# A nanobody against a Croceibacterium protein: side chains at the interface

Target sequence: MYDFIDRPLVRQDRNVQLFVWSMRQWASAALDGRCVCRLVSCAFRSAELKDAVEPLHQAMHALCHHGHTSMRFGAVQRSAITEHEAILLSALIAAGNGQHRTLDTICTALVTSEAAPVLSASLQALSGAFADAELGFATVNG

Starting nanobody: DVQLQESGGGLVQAGGSLRLSCAASGSISSFKSAGWWRQAPGKEREFVARIKSDGRTRLADSVKGRFTISIDSAENTLALQMNRLKPEDTAVYYCFARDSNVYWGQGTQVTVSS

This is the structural model for those sequences.
Amino acid sequence: MYDFIDRPLVRQDRNVQLFVWSMRQWASAALDGRCVCRLVSCAFRSAELKDAVEPLHQAMHALCHHGHTSMRFGAVQRSAITEHEAILLSALIAAGNGQHRTLDTICTALVTSEAAPVLSASLQALSGAFADAELGFATVNG
Amino acid sequence: DVQLQESGGGLVQAGGSLRLSCAASGSISSFKSAGWWRQAPGKEREFVARIKSDGRTRLADSVKGRFTISIDSAENTLALQMNRLKPEDTAVYYCFARDSNVYWGQGTQVTVSS
């Protein structure tokens, strides 16, 4: 988490840049009442992340529709990673390292208790899809 | 950091009208877009309406033709005019505004009785 907060997005590894960009695009479309599925799907398919499309939609739906009222995401143009984006990156790292207790704790903090299991499962699937595309979030020392 | 505060919520009979306002600590007209989401009891939060800085609007299908969104630059407020209200419009209404960040209000309760 501390490795990301307020850090410039353009200086991050490809997996971080792509995930944060996709999250911001999804949230922007949702705030505008636009369909979110096509906006990210084309980019993910171009990046060989077709299997990440559905998990991303499920995760973002939980965050946007069941997130606690203090949840804040960066707009598309924001240069720096926000605190909530850093927390989500930490969740993806925990998922990639098999740290399920840590992941569940993060999800419970982010969304309502009803949505937390869906968010956790979605982030696990998302991390796995990124790993399958050689863009995994597992710890760099592992 | 921008502060948003909703007002104008309350109890109204079905078929009635309410006007919600959202006051901003910064200039509301300087945001790229602003709008409203709502959350009914036991339901997920949903999009209601938004207006862009160029005046273009979008409304959810469920409220199209009944609700109108506007910005009053002189009063520095975002407004949601809600007409022909139905019991299913009962919810907490949250305003939002965005530029390079997204800001949310605390919400105002709207209750539509039959």

The target is a carboxymuconolactone decarboxylase-like domain-containing protein from Croceibacterium. Its site comprises a helix bearing S28, L31 and D32, the following loop at G33 and R34, a helical stretch from H61 to H66, and a loop from G67 to R78. The nanobody meets it with framework residues, CDR2 and CDR3.

Every structure and binding outcome here comes from computation, not experiment. Numbering is sequential along each chain, with no antibody scheme. Below, residues belong to the binder unless marked as the target's. Each mutant is compared with the parent sequence, the best design so far.

## The target loop and the L31 patch

K32 grazes target Q77, and S100 shares a backbone hydrogen bond with target A75. In which direction do K32->G and S100->T shift affinity?

Prediction: Neither; affinity is likely about unchanged, and the parent sequence stays. G32 makes no lasting contact, while T100 keeps the backbone bond, which needs no particular side chain.

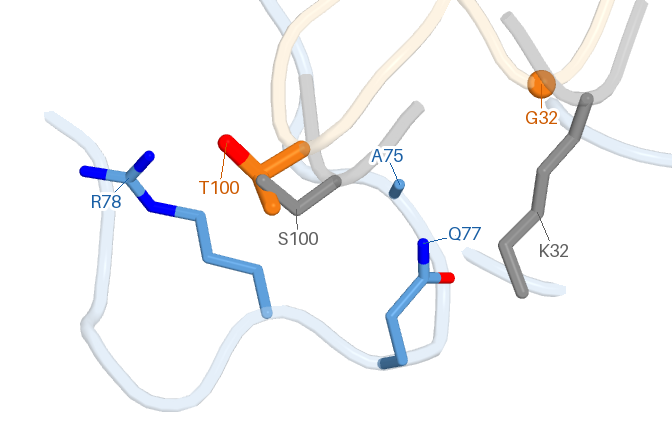
S100->T and K32->G near target A75, Q77 and R78, with old side chains gray, new ones orange and target residues blue. Throughout, dashed lines are the polar contacts of just the one model drawn; only those that persist from model to model count as bonds in the text.

N101 hydrogen-bonds to target R78, and V102 rests against target L31. Do N101->I and V102->R damage binding?

Prediction: They do; modelled binding suffers, and the pair is dropped. The mutant cannot be placed reliably, so its contacts are unknown. A long, charged arginine may suit the leucine surface poorly, but neither substitution is isolated here.

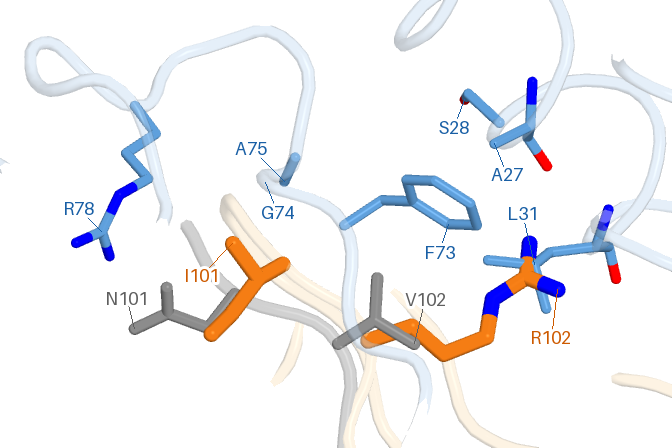
V102->R and N101->I, overlaid on the parent pose, near target L31, F73 and R78.

F96 also lies against target L31. Is F96->Y likely to harm binding?

Prediction: Yes, likely harmful, so F96 stays. No dependable pose emerges. Tyrosine adds only a hydroxyl, which suggests that this spot lacks either room or a partner for a polar group.

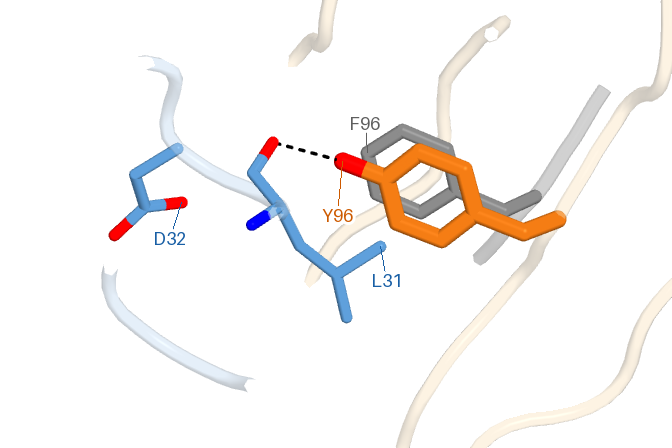
F96->Y beside target L31 and D32.

## CDR2, CDR3 and the charges around the patch

R58 hydrogen-bonds to the backbone of target D32 and touches target G33, while N101 bonds to target R78. Do R58->K and N101->R weaken or strengthen the association?

Prediction: They likely weaken it, and neither is kept. The binding geometry is uncertain. Lysine may miss the backbone bond, or R101 may repel target R78.

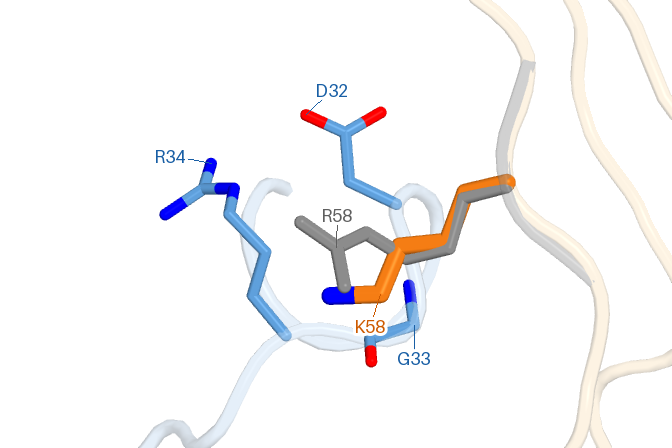
R58->K, overlaid on the parent pose, near target D32, G33 and R34.

R50 forms a salt bridge with target D32, and D99 brushes target A75 and Q77. Which way do R50->K and D99->E move affinity?

Prediction: Downward; affinity likely drops, and the parent sequence stands. There is no trustworthy pose to inspect. Both substitutions preserve charge, so reach or hydrogen-bond geometry presumably matters at one position or both.

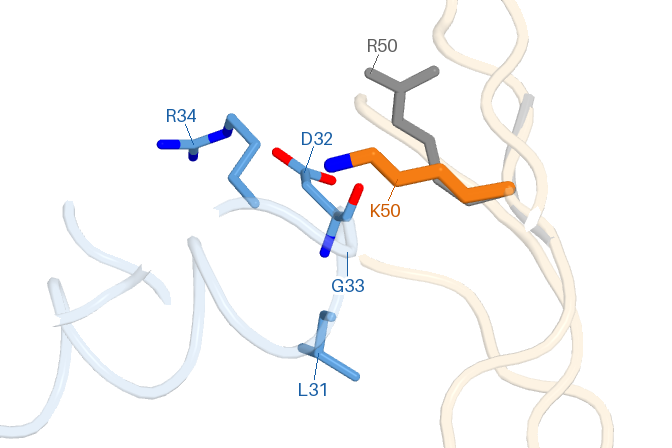
R50->K, overlaid on the parent pose, near target L31, D32 and R34.

R58 still contacts target D32 and G33, and N101 target R78. Do R58->S and N101->D damage binding?

Prediction: They do; binding is expected to suffer, and both are discarded. Aspartate could in principle pair with target R78, but no reliable structure supports this. Losing the reach of R58 may be part of the cost.

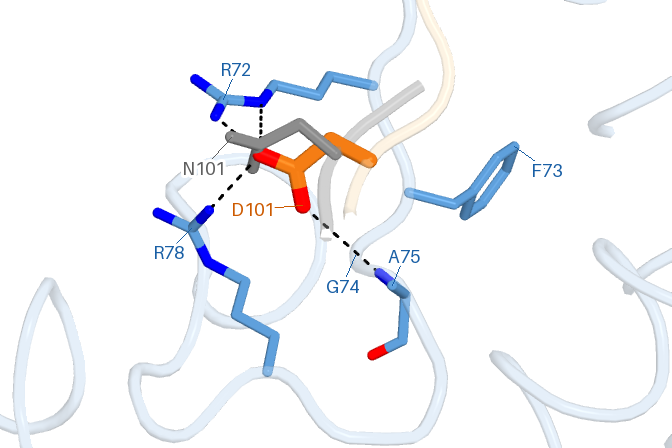
N101->D near target R72, A75 and R78.

D99 sits at the edge of target A75 and Q77, and N101 has its hydrogen bond to target R78. Are D99->N and N101->I likely to be harmful?

Prediction: No, likely very beneficial, and this mutant becomes the parent sequence. N99 only grazes target A75, while I101 lies against target R72 and R78. Elsewhere, R45 gains a hydrogen bond to the backbone of target C64, R98 meets target A75, and W104 meets target T69.

Arginine has a hydrocarbon stem that isoleucine can cover, which may explain the gain, although removing the charge at 99 could also contribute. The earlier loss with N101->I now points toward its companion, V102->R.

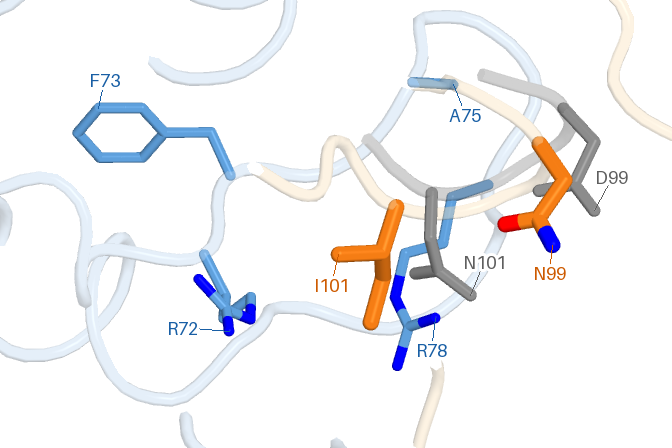
N101->I and D99->N near target R72, F73, A75 and R78.

## Around target L31 and D32

K32 has only a glancing contact with target Q77, while R50 pairs with target D32. Do K32->Q and R50->K weaken or strengthen the association?

Prediction: They are expected to weaken it greatly and are not kept. No pose is well supported. Lysine at 50 has now appeared in two weaker mutants, which casts suspicion on it without isolating it.

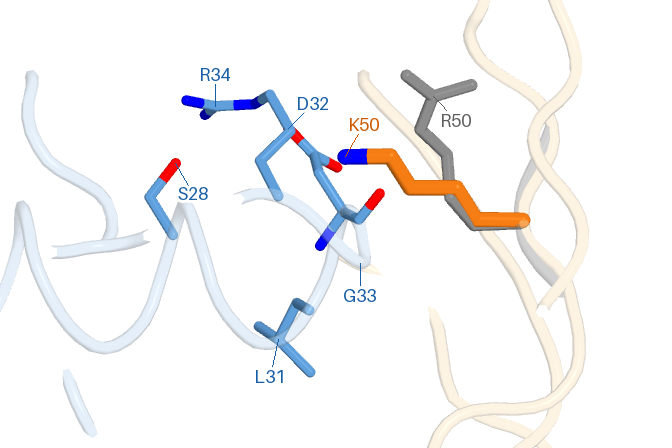
R50->K, overlaid on the parent pose, near target S28, D32 and R34.

V102 touches target L31 and now shares a backbone hydrogen bond with target F73. In which direction does V102->R alone shift affinity?

Prediction: Downward; affinity likely drops sharply, so V102 stays. The complex is poorly defined, but the loss belongs to this substitution. Arginine probably cannot fit a compact nonpolar space and may disturb the backbone pairing too.

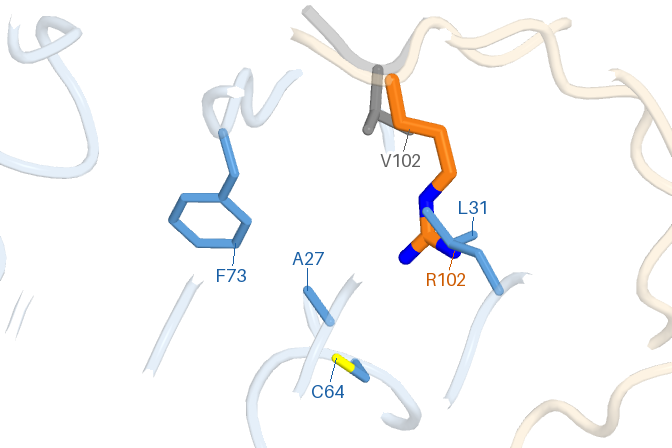
V102->R, overlaid on the parent pose, near target A27, L31, C64 and F73.

S33 has no consistent target contact, and R50 holds its salt bridge to target D32. Do S33->R and R50->E damage binding?

Prediction: They do; computed binding suffers badly, and the parent sequence is retained. The mutant finds no convincing placement. Glutamate would plausibly repel target D32, and the added arginine evidently does not rescue the design.

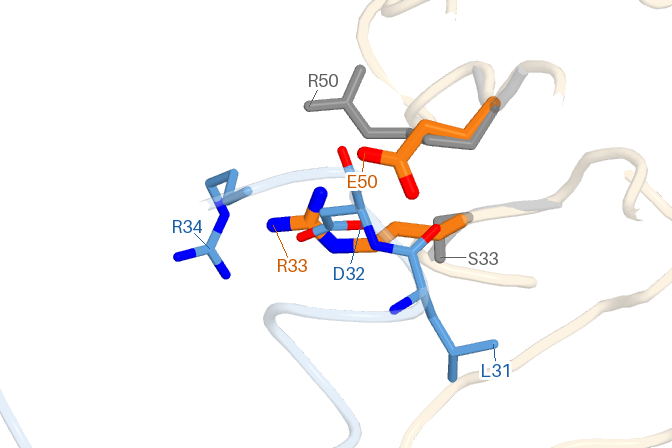
S33->R and R50->E, overlaid on the parent pose, near target L31, D32 and R34.

In the current parent sequence, R98 hydrogen-bonds to target S28 and leans on target A75. Is R98->Y likely to harm binding?

Prediction: No, likely a large benefit, and Y98 is carried forward. It rests against both target L31 and A75. The ring probably extends the nonpolar cover over the leucine, outweighing the lost hydrogen bond.

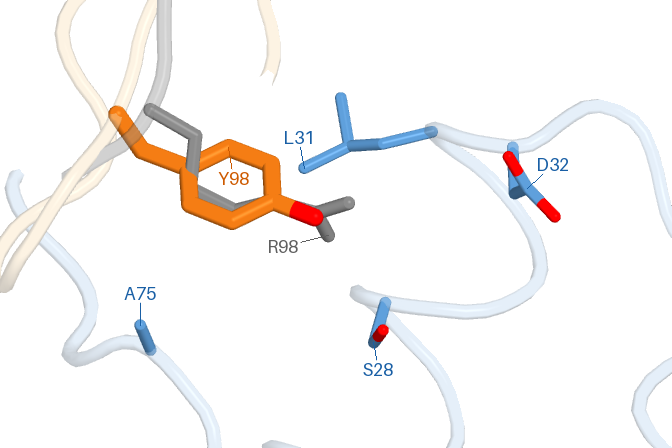
R98->Y among target S28, L31, D32 and A75.

R58 now lies along target G33 and R34, and Y98 spans target L31 and A75. Do R58->V and Y98->I weaken or strengthen the association?

Prediction: They likely weaken it severely, and both are dropped. New contacts cannot be assigned with confidence. These shorter, branched side chains may fail to reach the target, though their separate effects are unknown.

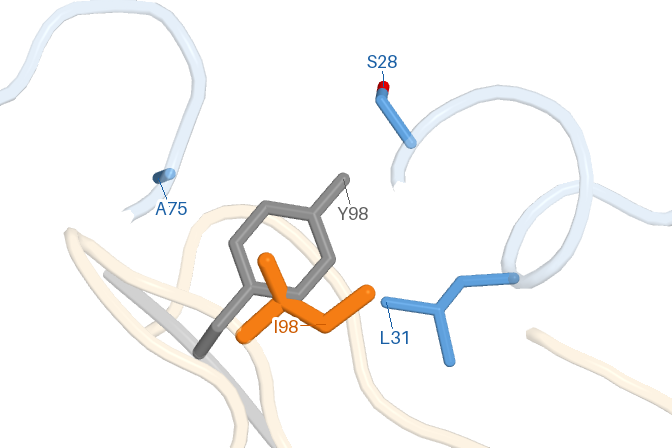
Y98->I, overlaid on the parent pose, near target S28, L31 and A75.

Y98 contacts target L31 and A75, and Y103 rests on target R72. Which way do Y98->R and Y103->F move affinity?

Prediction: Downward; affinity likely falls steeply, so both tyrosines stay. R98 regains its bond to target S28 but loses the ring's packing, whereas F103 still meets target R72. Given the gain from R98->Y alone, the reversal is the likelier cause.

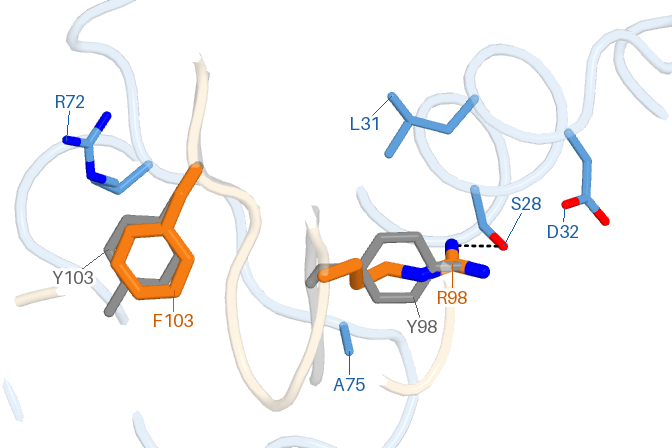
Y98->R and Y103->F near target S28, L31, R72 and A75.

R50 forms its salt bridge with target D32, while S100 bonds to the backbone of target A75 and now also to target R78. Do R50->N and S100->T damage binding?

Prediction: They don't; predicted binding improves, and this mutant becomes the parent sequence. N50 touches and hydrogen-bonds to target D32. T100 keeps the backbone bond and trades its hydrogen bond to target R78 for packing. S33 and Y98 gain hydrogen bonds to target D32, and W37 gains one to the backbone of target L31.

The smaller asparagine may let several neutral donors gather around the aspartate, as lysine or glutamate might not. S100->T appeared earlier in a neutral mutant, but in another background, so the credit cannot be divided.

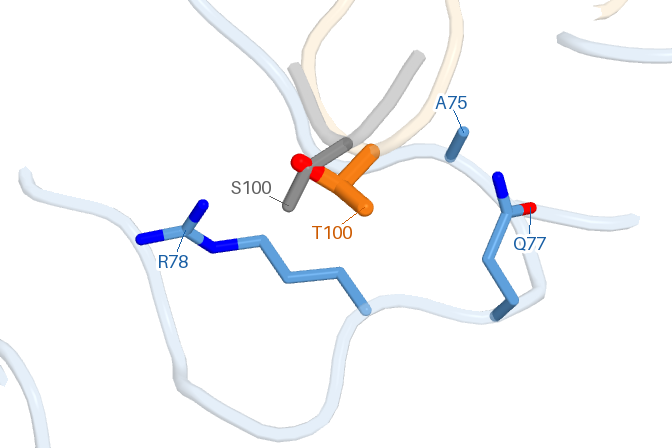
S100->T beside target A75, Q77 and R78.

## The nonpolar core and its rim

F96 remains against target L31. Is F96->A likely to be harmful?

Prediction: Yes, likely very harmful, and F96 is retained. No reliable complex results. Removing the ring probably leaves a gap beside the leucine; together with F96->Y, this suggests a need for bulk without added polarity.

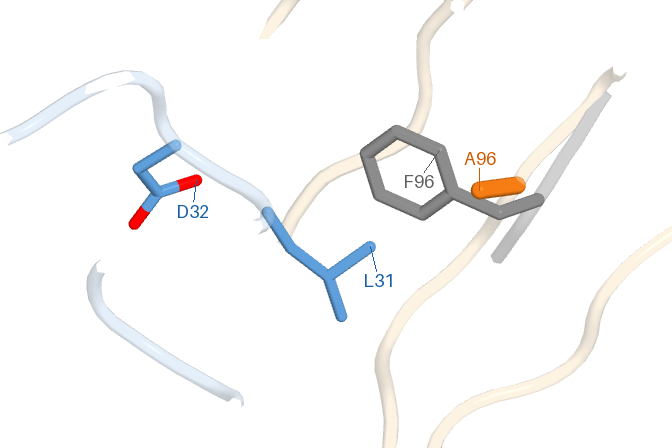
F96->A beside target L31 and D32.

R58 now rests only on target G33. Does R58->Y weaken or strengthen the association?

Prediction: It likely weakens it, so R58 stays. Y58 merely skims target D32, and the contact with target G33 is gone. A rigid ring may follow this loop less well than arginine does.

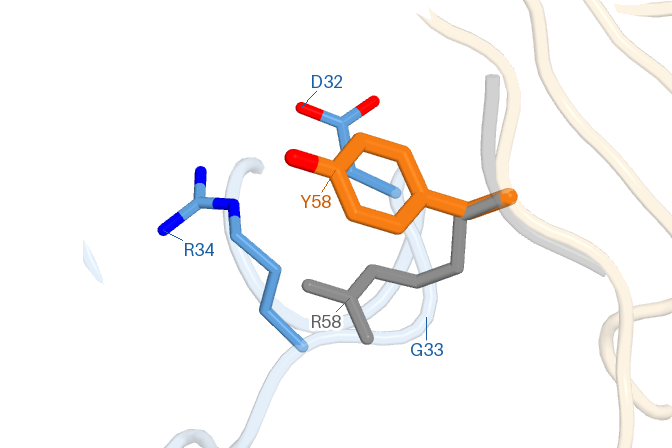
R58->Y near target D32, G33 and R34.

T100 and V102 make backbone bonds to target A75 and F73 and touch target R78 and L31, respectively. In which direction do T100->V and V102->R shift affinity?

Prediction: Downward; affinity likely drops a long way, and neither is kept. The pose is unresolved. V102->R was very damaging alone and could account for this, so little can be inferred about valine at 100.

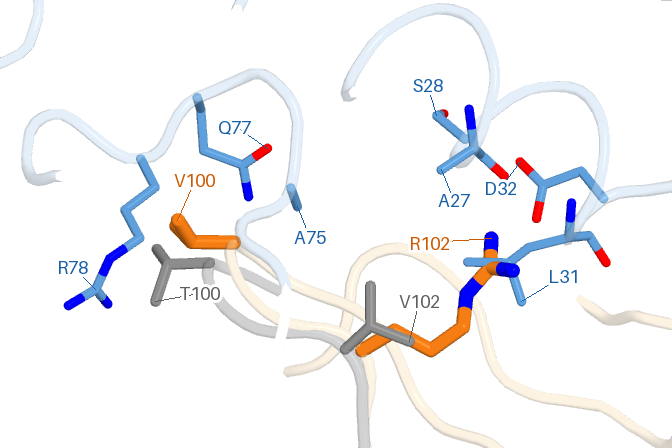
V102->R and T100->V, overlaid on the parent pose, near target L31, A75 and R78.

Y98 now hydrogen-bonds to target S28 and D32 while lying against target L31, D32 and A75. Does Y98->V damage binding?

Prediction: It does; modelled binding suffers, and Y98 stays. V98 scarcely reaches target L31 and A75. The hydrogen bonds from S33 to target D32, W37 to target L31 and R45 to target C64 disappear. New ones from R58 to the backbone of target D32 and from T100 to target R78 do not compensate. Tyrosine seems to support the surrounding network as well as its own contacts.

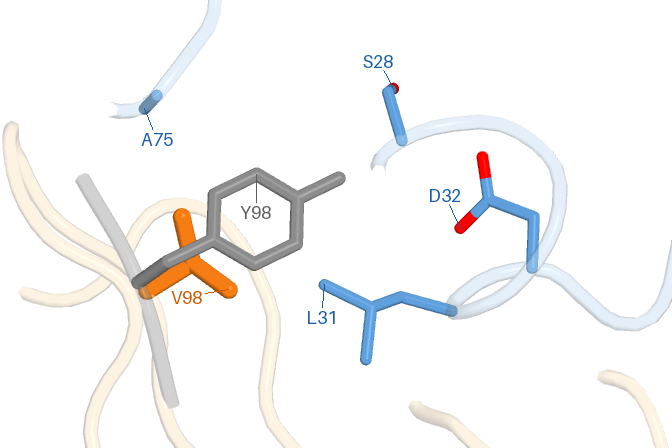
Y98->V among target S28, L31, D32 and A75.

## The whole interface

The best design carries R50->N, R98->Y, D99->N, S100->T and N101->I. It is predicted to bind far better than the starting nanobody, and its interface is modelled with confidence.

Final sequence: DVQLQESGGGLVQAGGSLRLSCAASGSISSFKSAGWWRQAPGKEREFVANIKSDGRTRLADSVKGRFTISIDSAENTLALQMNRLKPEDTAVYYCFAYNTIVYWGQGTQVTVSS

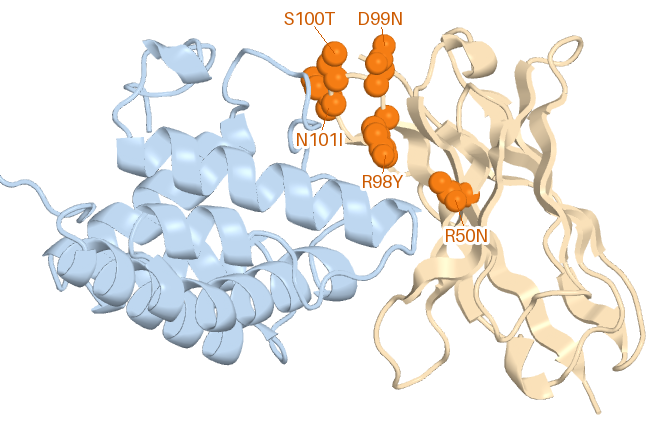
The final complex, with the target pale blue, the binder pale orange and side chains that differ from the start as orange spheres.

The predictions favor a nonpolar enclosure for target L31, built from W37, F47, F96, Y98, V102 and W104. Among the residues tried, phenylalanine suits 96, compact valine suits 102, and tyrosine suits 98, where it offers both a ring and a hydroxyl. Beside this core, target D32 takes hydrogen bonds from S33, N50 and Y98 and a salt bridge from K52.

Along the target loop, the favored design pairs the backbones of T100 and V102 with target A75 and F73. It also sets nonpolar I101 against target R72 and R78, with neutral N99 bonding to target Q77, though these two substitutions help as a pair and are not separated. Framework E44 and R45 hold the region around target H65, but their preferences are untested.

The predictions argue against arginine at 102, tyrosine or alanine at 96, and arginine or short branched side chains at 98. They favor keeping R58, since every mutant that replaces it fares worse. They also disfavor lysine or glutamate at 50, although that evidence comes only from paired substitutions.